Mutating a minibinder against a DUF2442 protein

The binder covered a mixed surface on a DUF2442 domain-containing protein from Desulfobacter. A strand bearing acidic side chains ran beside a cluster of aromatic and aliphatic residues, and nearby loops presented methionine, tryptophan and arginine. The structures and effects described here were all computed from predicted complexes, and none was measured.

Target sequence: MCANAITAKNRTSFVEPPITPCMPWRIQQLKVLPDYRLFVRFLDGVEGYVNMKQFLFSDRAGIFAKLRDLETFSRATLVYGAVTWPEELDLAPDAMYEQIKASGQWNLDG

Starting binder, 67 residues: QSERLRKLVERFIKKLKEGRTIQPGAEEIIEEGEKVLKEGKIEEMKEFIKKYGKEYQEELEEILASQ

Predicted complex (target, then binder):
């Protein structure tokens, strides 16, 4: 069930309406990569990388320090289009989307 | 409907307080959410989730569609 995202931006109207996925920040594809990285592709085709090493090994990691164990890190999955690990640890998908759309990466800094 | 919405906001705020979501600006969001819950206005709770709890949007829509 999606909210309507119909906009009428152009007066000329000869162009097909853009395909606007509901919740473009919702992740369609997730791959776990070496060295505490993820590849993600969003519903609207935006794609890029999440780099977590610096954050995970900082003193600000908190409960996320559990992900320093690569087996645990590799258990990332998608729940409602958000990257999620066991014990309901997740990443805010809109923040991820904005960073990846802007620069191709979300570098989580300590 | 309003009870389910309130519980959704409470669950999101609890998760932020426990540090289980990497969310920029989490402290400010928690404070805003607590005010929204205290006032209990349905429209404010909806807007709060739409603004900050993007991963809950699908569940929000399910709550709003149930009558």
């Amino acid at each position: 069930m999606c909210a309507n995202a119909i906009t009428a931006k152009n007066r000329t109207s000869f162009v097909e309406p853009p395909i606007t996925p509901c919740m473009p920040w919702r992740i369609q594809q997730l791959k776990v990569l070496p060295d505490y990285r993820l590849f993600v592709r969003f519903l609207d085709g935006v794609e890029g990388y999440v780099n977590m090493k610096q954050f995970l090994f900082s003193d600000r990691a908190g409960i996320f320090a559990k992900l320093r164990d690569l087996e645990t890190f590799s258990r990332a999955t998608l729940v409602y289009g958000a990257v999620t690990w066991p014990e309901e640890l997740d990443l805010a998908p809109d923040a991820m989307y904005e960073q990846i759309k802007a620069s191709g990466q979300w570098n989580l800094d300590g | 409907q309003s009870e389910r919405l309130r519980k959704l906001v409470e669950r999101f705020i609890k998760k932020l307080k426990e540090g289980r979501t990497i969310q920029p600006g989490a402290e400010e969001i928690i404070e805003e959410g607590e005010k929204v819950l205290k006032e209990g206005k349905i429209e404010e709770m909806k807007e709060f989730i739409k603004k900050y709890g993007k991963e809950y949007q699908e569940e929000l829509e399910e709550i709003l569609a149930s009558q």

In the starting model, the binder's loop from Arg20 to Pro24 lay along target residues Asp90 to Ala92, while its stretch from Lys54 to Glu58 reached target Pro93, Trp25 and Arg26. Each round mutated the best design so far, called the reference, and was compared with it. Residues below belong to the binder unless marked as the target's.

Round 1 changed Ile22 to Asp, and predicted affinity decreased sharply. The isoleucine had nestled against target Phe55, Phe64, Leu91 and Trp106 while its backbone hydrogen-bonded to target Asp90 and Ala92. The variant could not be placed reliably, probably because a carboxylate is costly to strip of water and bury among nonpolar groups. The starting design remained the reference.

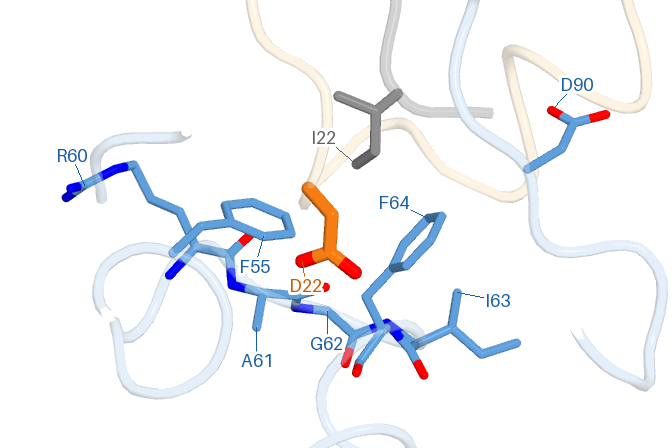
Ile22 to Asp, overlaid on the earlier pose near target Phe55, Ile63, Phe64 and Asp90, with the old side chain gray, the new one orange and target residues blue. Here and below, any dashes link polar atoms that lie close in one sampled model; the text counts only contacts that most of the models share.

In round 2, Gln23 to Tyr improved predicted binding. The loop glutamine had rested only against target Ala92, whereas tyrosine also covered target Asp94 and Ala95 and hydrogen-bonded to that aspartate. A broad ring with a polar tip seemed well suited to small nonpolar residues beside an acid. Pro24 also gained contact with target Trp106, although Thr21 lost its packing against target Asp90. This variant became the reference.

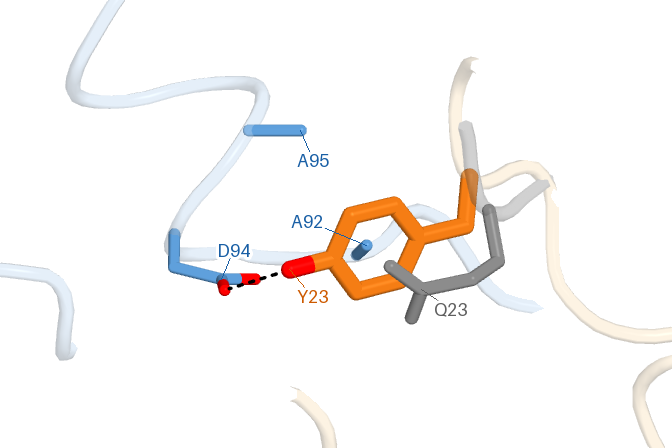
Gln23 to Tyr beside target Ala92, Asp94 and Ala95.

Round 3 shortened Glu61 to Asp, leaving predicted binding essentially unchanged. The glutamate, in helix 4, had no persistent partner, and aspartate only grazed target Met23. A new backbone hydrogen bond between Lys54 and target Trp25 brought no evident benefit, and the mutation was not kept.

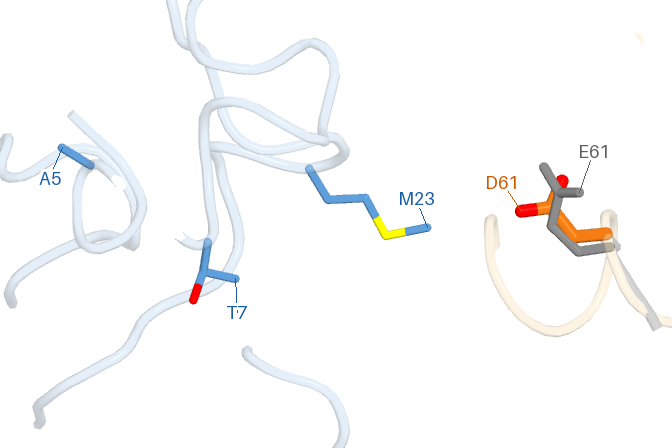
Glu61 to Asp near target Ala5, Thr7 and Met23.

Round 4 combined Pro24 to Asn, Tyr52 to Asp and Glu62 to Arg, a set strongly disfavored by the calculation. No dependable pose emerged. Pro24 had leaned on target Ala95 and Trp106, Tyr52 in helix 3 had brushed target Asp94, and Glu62 in helix 4 had no lasting contact. Losing the proline's nonpolar ring or putting an acid near another acid could each have hurt. The reference stood.

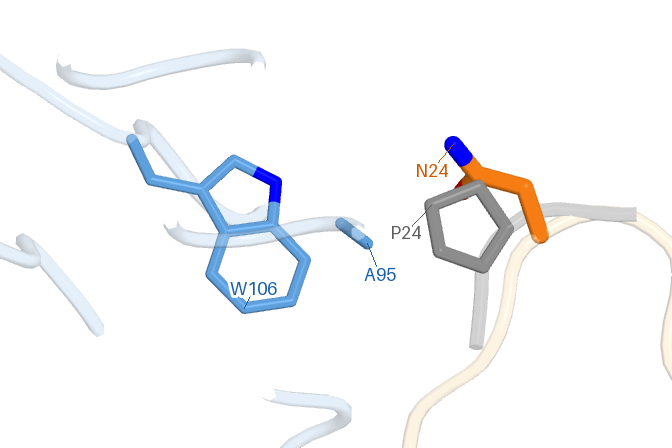
Pro24 to Asn with target Ala95 and Trp106.

Round 5 brought Glu18 to Met, Tyr23 to Phe and Glu55 to Asp, and predicted affinity fell steeply. Again the complex could not be modelled with confidence. Glu18, in helix 1, had only skimmed target Ile63. Phenylalanine lacked the hydroxyl available for bonding to target Asp94, and Asp55 retained a negative charge at a position close to target Asp90. The cause could not be isolated, and the set was dropped.

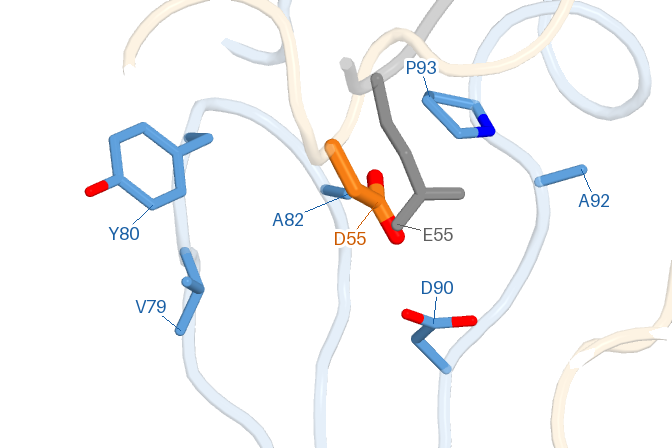
Glu55 to Asp near target Tyr80, Asp90 and Pro93.

In round 6, Glu44 to Lys, Glu55 to Gln and Gln57 to Met were together expected to enhance affinity greatly. Gln55 still sat against target Pro93, but a hydrogen bond to target Asp90 replaced the pairing of like charges. An amide can donate hydrogen bonds where a carboxylate would be repelled, which offered a plausible explanation. Met57, in helix 4, met target Met23 and Trp25 as glutamine had, now with a greasier side chain. Position 44 in helix 3 stayed off the interface, and Lys54 gained a backbone hydrogen bond to target Trp25. Individual shares were unknown, and all three mutations entered the reference.

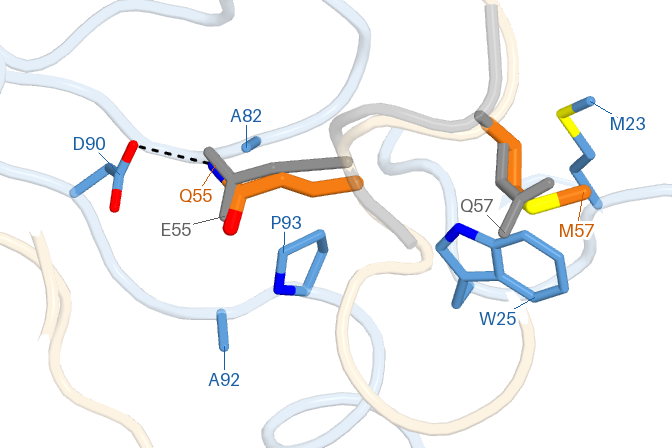
Glu55 to Gln and Gln57 to Met with target Met23, Trp25, Asp90 and Pro93.

Round 7 trimmed Thr21 to Ser, which greatly reduced predicted binding. Serine kept the hydrogen bond to target Asp90 but lost threonine's packing against target Ala92. Tyr23 also let go of target Asp94 and Ala95, while Lys54 formed a salt bridge with that aspartate. The missing methyl group may have helped to position the whole loop. Threonine stayed.

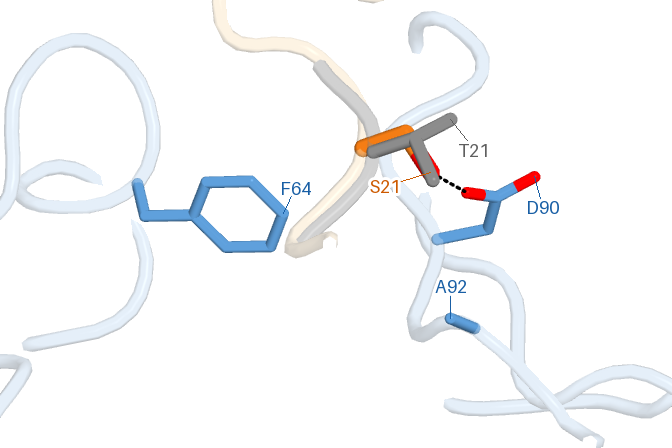
Thr21 to Ser near target Phe64, Asp90 and Ala92.

Round 8 paired Tyr52 to Phe with Gln55 to Pro, and the calculation disfavored them heavily. Position 52 remained at the fringe of target Asp94. Proline lay against target Trp25 and Pro93 but had no donor for target Asp90. Elsewhere, Arg20 lost target Ile63, Tyr23 lost its packing on target Asp94, and Lys54 lost its backbone bond to target Trp25. The new nonpolar contact apparently could not compensate, and neither mutation was kept.

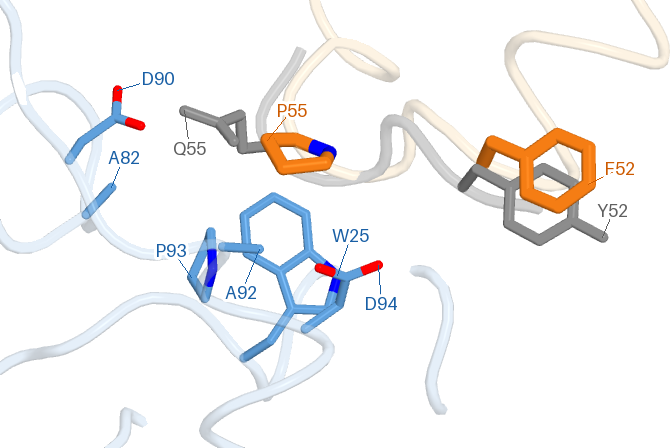
Gln55 to Pro and Tyr52 to Phe with target Trp25, Asp90, Pro93 and Asp94.

For round 9, Tyr52 to Arg and Lys54 to Met, a large decrease in affinity was predicted. Arg52 made a salt bridge with target Asp94, and Met54 touched target Trp25, Arg26, Tyr80 and Pro93, while Ile22 reached target Leu108. However, the lysine's contact with target Asp94 and its backbone bond to target Trp25 disappeared. Those losses may have mattered, but the contacts did not clearly explain so large a drop. The pair was discarded.

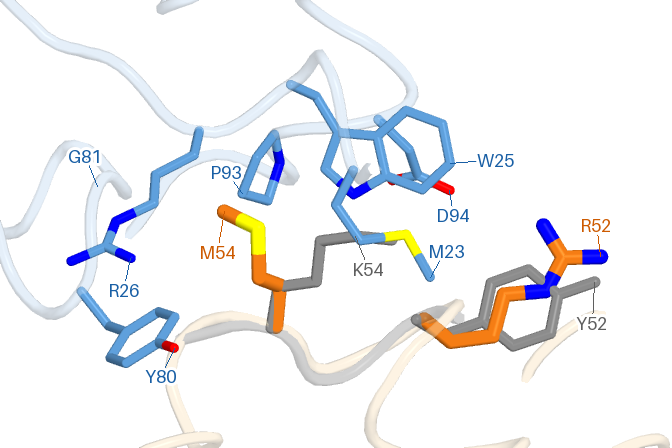
Lys54 to Met and Tyr52 to Arg near target Trp25, Tyr80, Pro93 and Asp94, with the old binder overlaid on the new pose.

Round 10 tried Ile22 to Leu with Tyr23 to Glu, and predicted binding was much reduced. Leucine preserved the backbone bonds and most of the hydrophobic contacts but missed target Trp106, as Pro24 now did too. Glu23 kept target Ala92 but set a negative charge near target Asp94. Gln55 also lost its bond to target Asp90. Poorer shape fit and repulsion were both plausible, and the reference was retained.

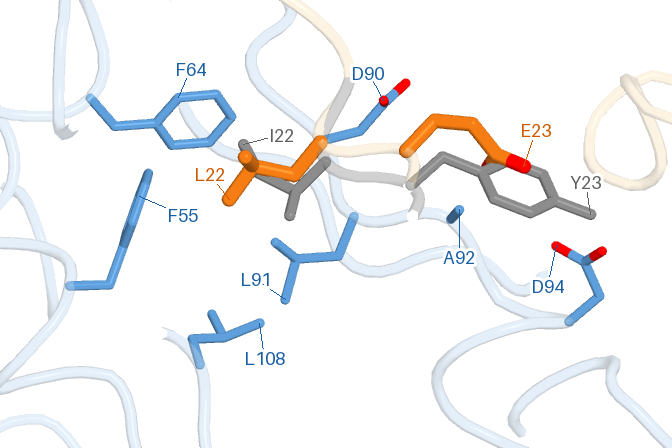
Ile22 to Leu and Tyr23 to Glu with target Phe55, Phe64, Leu91 and Asp94.

Round 11 introduced Lys15 to Arg, Pro24 to Glu and Met57 to Leu, together expected to reduce affinity substantially. In helix 1, Arg15 kept the lysine's salt bridge to target Asp90 and hydrogen bond to the backbone of target Glu88, and added a salt bridge to that glutamate. Glu24 traded target Ala95 and Trp106 for a hydrogen bond to target Gln99. Leu57 held target Trp25 but lost target Met23, and Glu58 left target Tyr80. Lost packing may have outweighed the polar gains. None was carried forward.

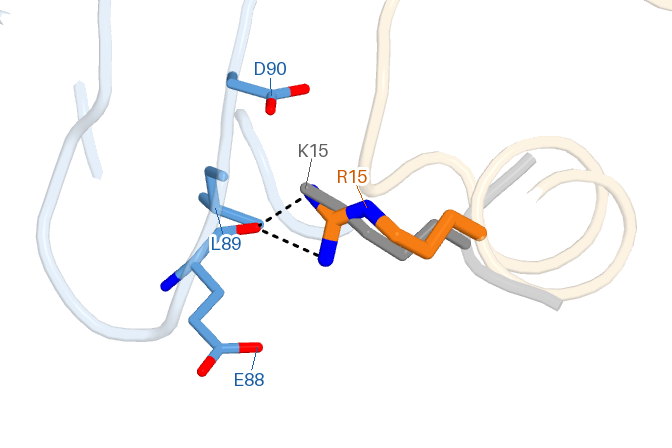
Lys15 to Arg beside target Glu88, Leu89 and Asp90.

In round 12, Lys15 to Arg came with Lys46 to Val, and predicted affinity increased. Arginine again bridged target Glu88 and Asp90, its broad guanidinium group suiting neighboring acids. Position 46 in helix 3 had no lasting target contact before or after, and Glu58 shifted from target Tyr80 to target Met23. Arginine was the likelier contributor, though it was never tested alone, and the previous round's decrease now seemed to lie with its companions. Both mutations joined the reference.

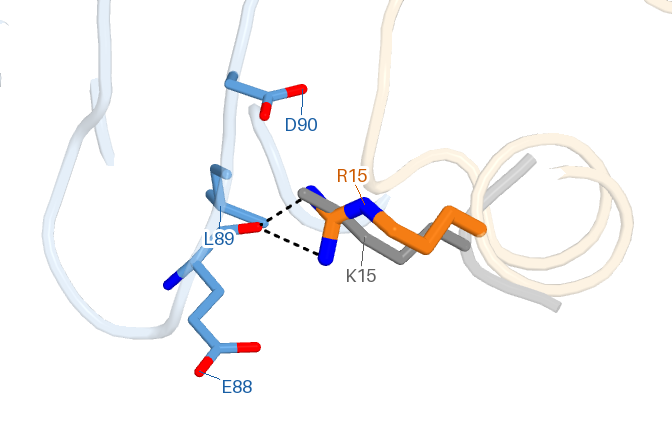
Lys15 to Arg with target Glu88, Leu89 and Asp90.

Round 13, comprising Arg15 to Lys, Arg20 to Met and Pro24 to Tyr, was strongly disfavored by the calculation. Lysine gave up the salt bridge to target Glu88. Met20 kept target Ile63 and touched target Glu88, but lost target Leu89 and the hydrogen bond to the backbone of target Glu87. Tyr24 bonded to the backbone of target Ala95 but lost target Trp106. With several positions giving something up, no single cause stood out. The reference was unchanged.

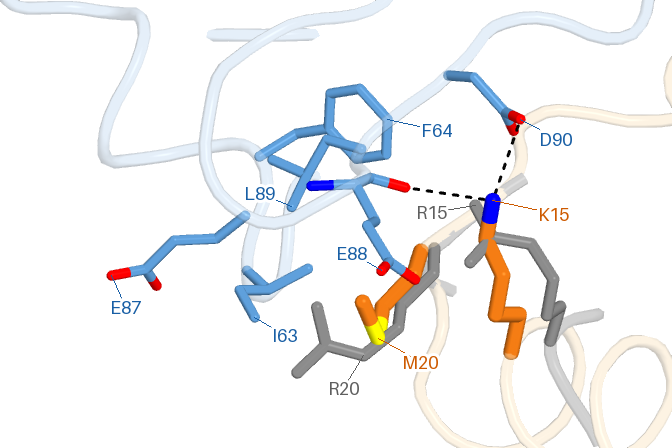
Arg20 to Met and Arg15 to Lys near target Ile63, Glu87, Glu88 and Asp90.

Round 14 changed Gly53 to Ala and Gln55 to Glu, and predicted affinity decreased markedly. The loop glycine's faint contact with target Asp94 vanished, and Glu55 again faced target Asp90 with a like charge in place of a hydrogen bond. This fitted the interpretation of round 6, although alanine might also have strained the loop. Neither was adopted.

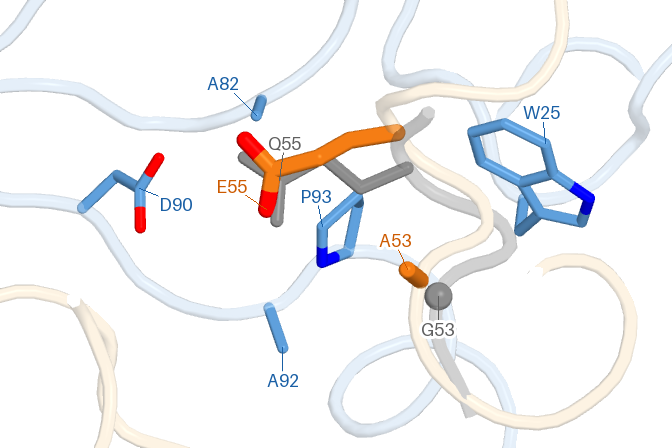
Gln55 to Glu and Gly53 to Ala near target Trp25, Asp90 and Pro93.

Round 15 switched Lys51 to Glu, with about the same predicted binding. Either side chain, in helix 3, only brushed target Asp94, presumably too loosely for its charge to matter. Lysine remained.

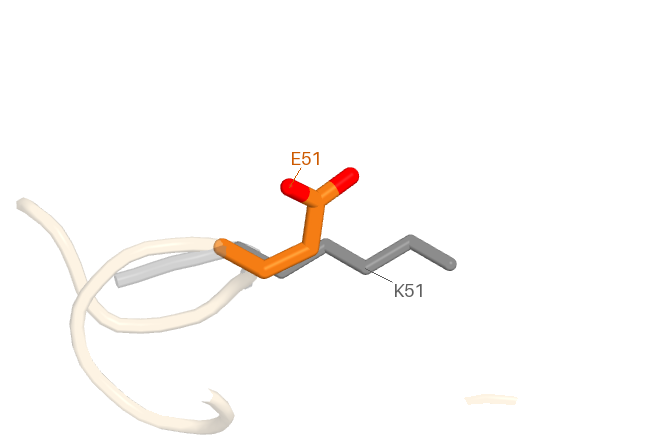
Lys51 to Glu, with no target residue near enough to draw.

In round 16, Arg20 to Lys and Lys54 to Asn were expected to reduce affinity considerably. Lys20 still lay against target Ile63 and Leu89 but, like methionine earlier, did not bond to the backbone of target Glu87, suggesting that positive charge alone might not suffice. Asn54 kept its packing on target Trp25 and Asp94 but lost the backbone bond, and Glu58 left target Met23. Both mutations were set aside.

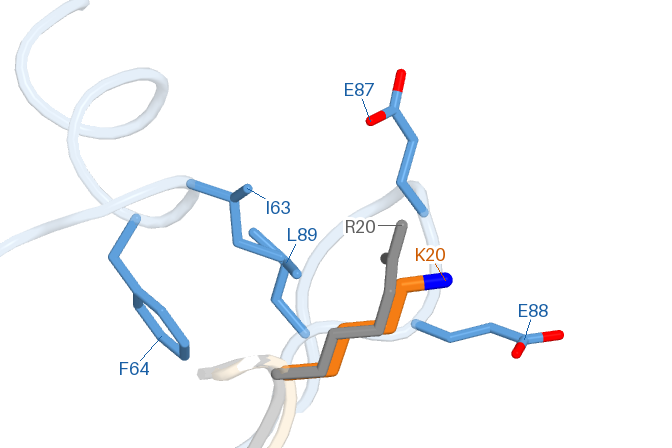
Arg20 to Lys near target Ile63, Glu87 and Leu89.

Round 17 replaced Gly19 with Glu, and predicted binding was sharply reduced. The loop glycine had sat just within reach of target Ile63 and Phe64, whereas glutamate found no stable partner. The binder shifted, separating Arg20 from target Ile63 and Met57 from target Met23, and breaking the Lys54 backbone bond. The loop may have needed glycine's small size or backbone freedom, and glycine was kept.

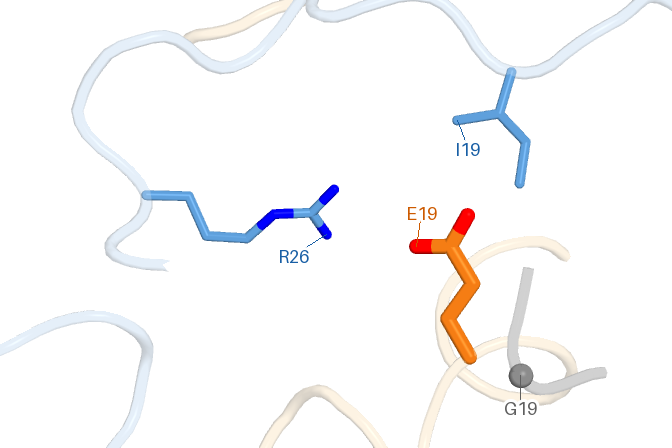
Gly19 to Glu with target Ile19 and Arg26, with the old binder overlaid on the new pose.

The best design was the reference from round 12, carrying Lys15 to Arg, Gln23 to Tyr, Glu44 to Lys, Lys46 to Val, Glu55 to Gln and Gln57 to Met. Its interface was modelled confidently, and its predicted binding was far better than that of the start.

Final binder: QSERLRKLVERFIKRLKEGRTIYPGAEEIIEEGEKVLKEGKIEKMVEFIKKYGKQYMEELEEILASQ

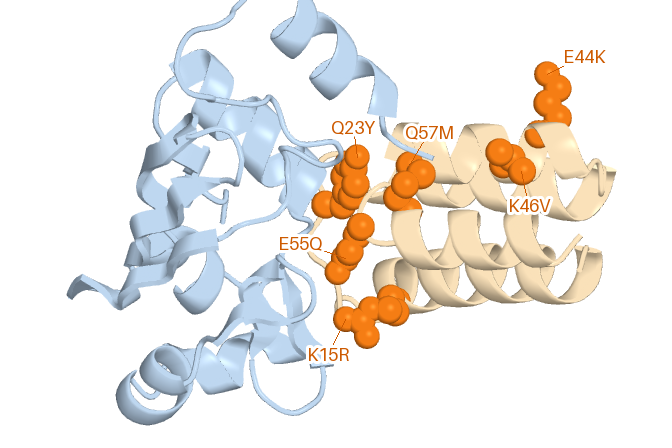
The final complex, with the target pale blue, the binder pale orange and side chains that differ from the start as orange spheres.

The predictions favored a binder whose loop paired its backbone with target Asp90 and Ala92 and set Ile22 into the hydrophobic cluster of target Phe55, Phe64, Leu91 and Trp106. Single mutations supported glycine at 19, threonine at 21, a nonpolar anchor at 22 and tyrosine at 23, the last covering target Ala92 and Ala95 while bonding to target Asp94.

Less directly, combined mutations favored hydrogen-bond donors around the target's acidic stretch: Arg15 for target Glu88 and Asp90, Arg20 for the backbone of target Glu87, and neutral Gln55 for target Asp90. They also favored Pro24 against target Trp106, Lys54 along target Trp25 and Asp94, and Met57 across target Met23 and Trp25. The unmutated Glu58 supplied a salt bridge to target Arg26, while positions 51 and 61 tolerated the changes tried. The calculations argued against acids at 19 and 22, probably also at 23 and 55, and against giving up close nonpolar packing for an extra polar contact.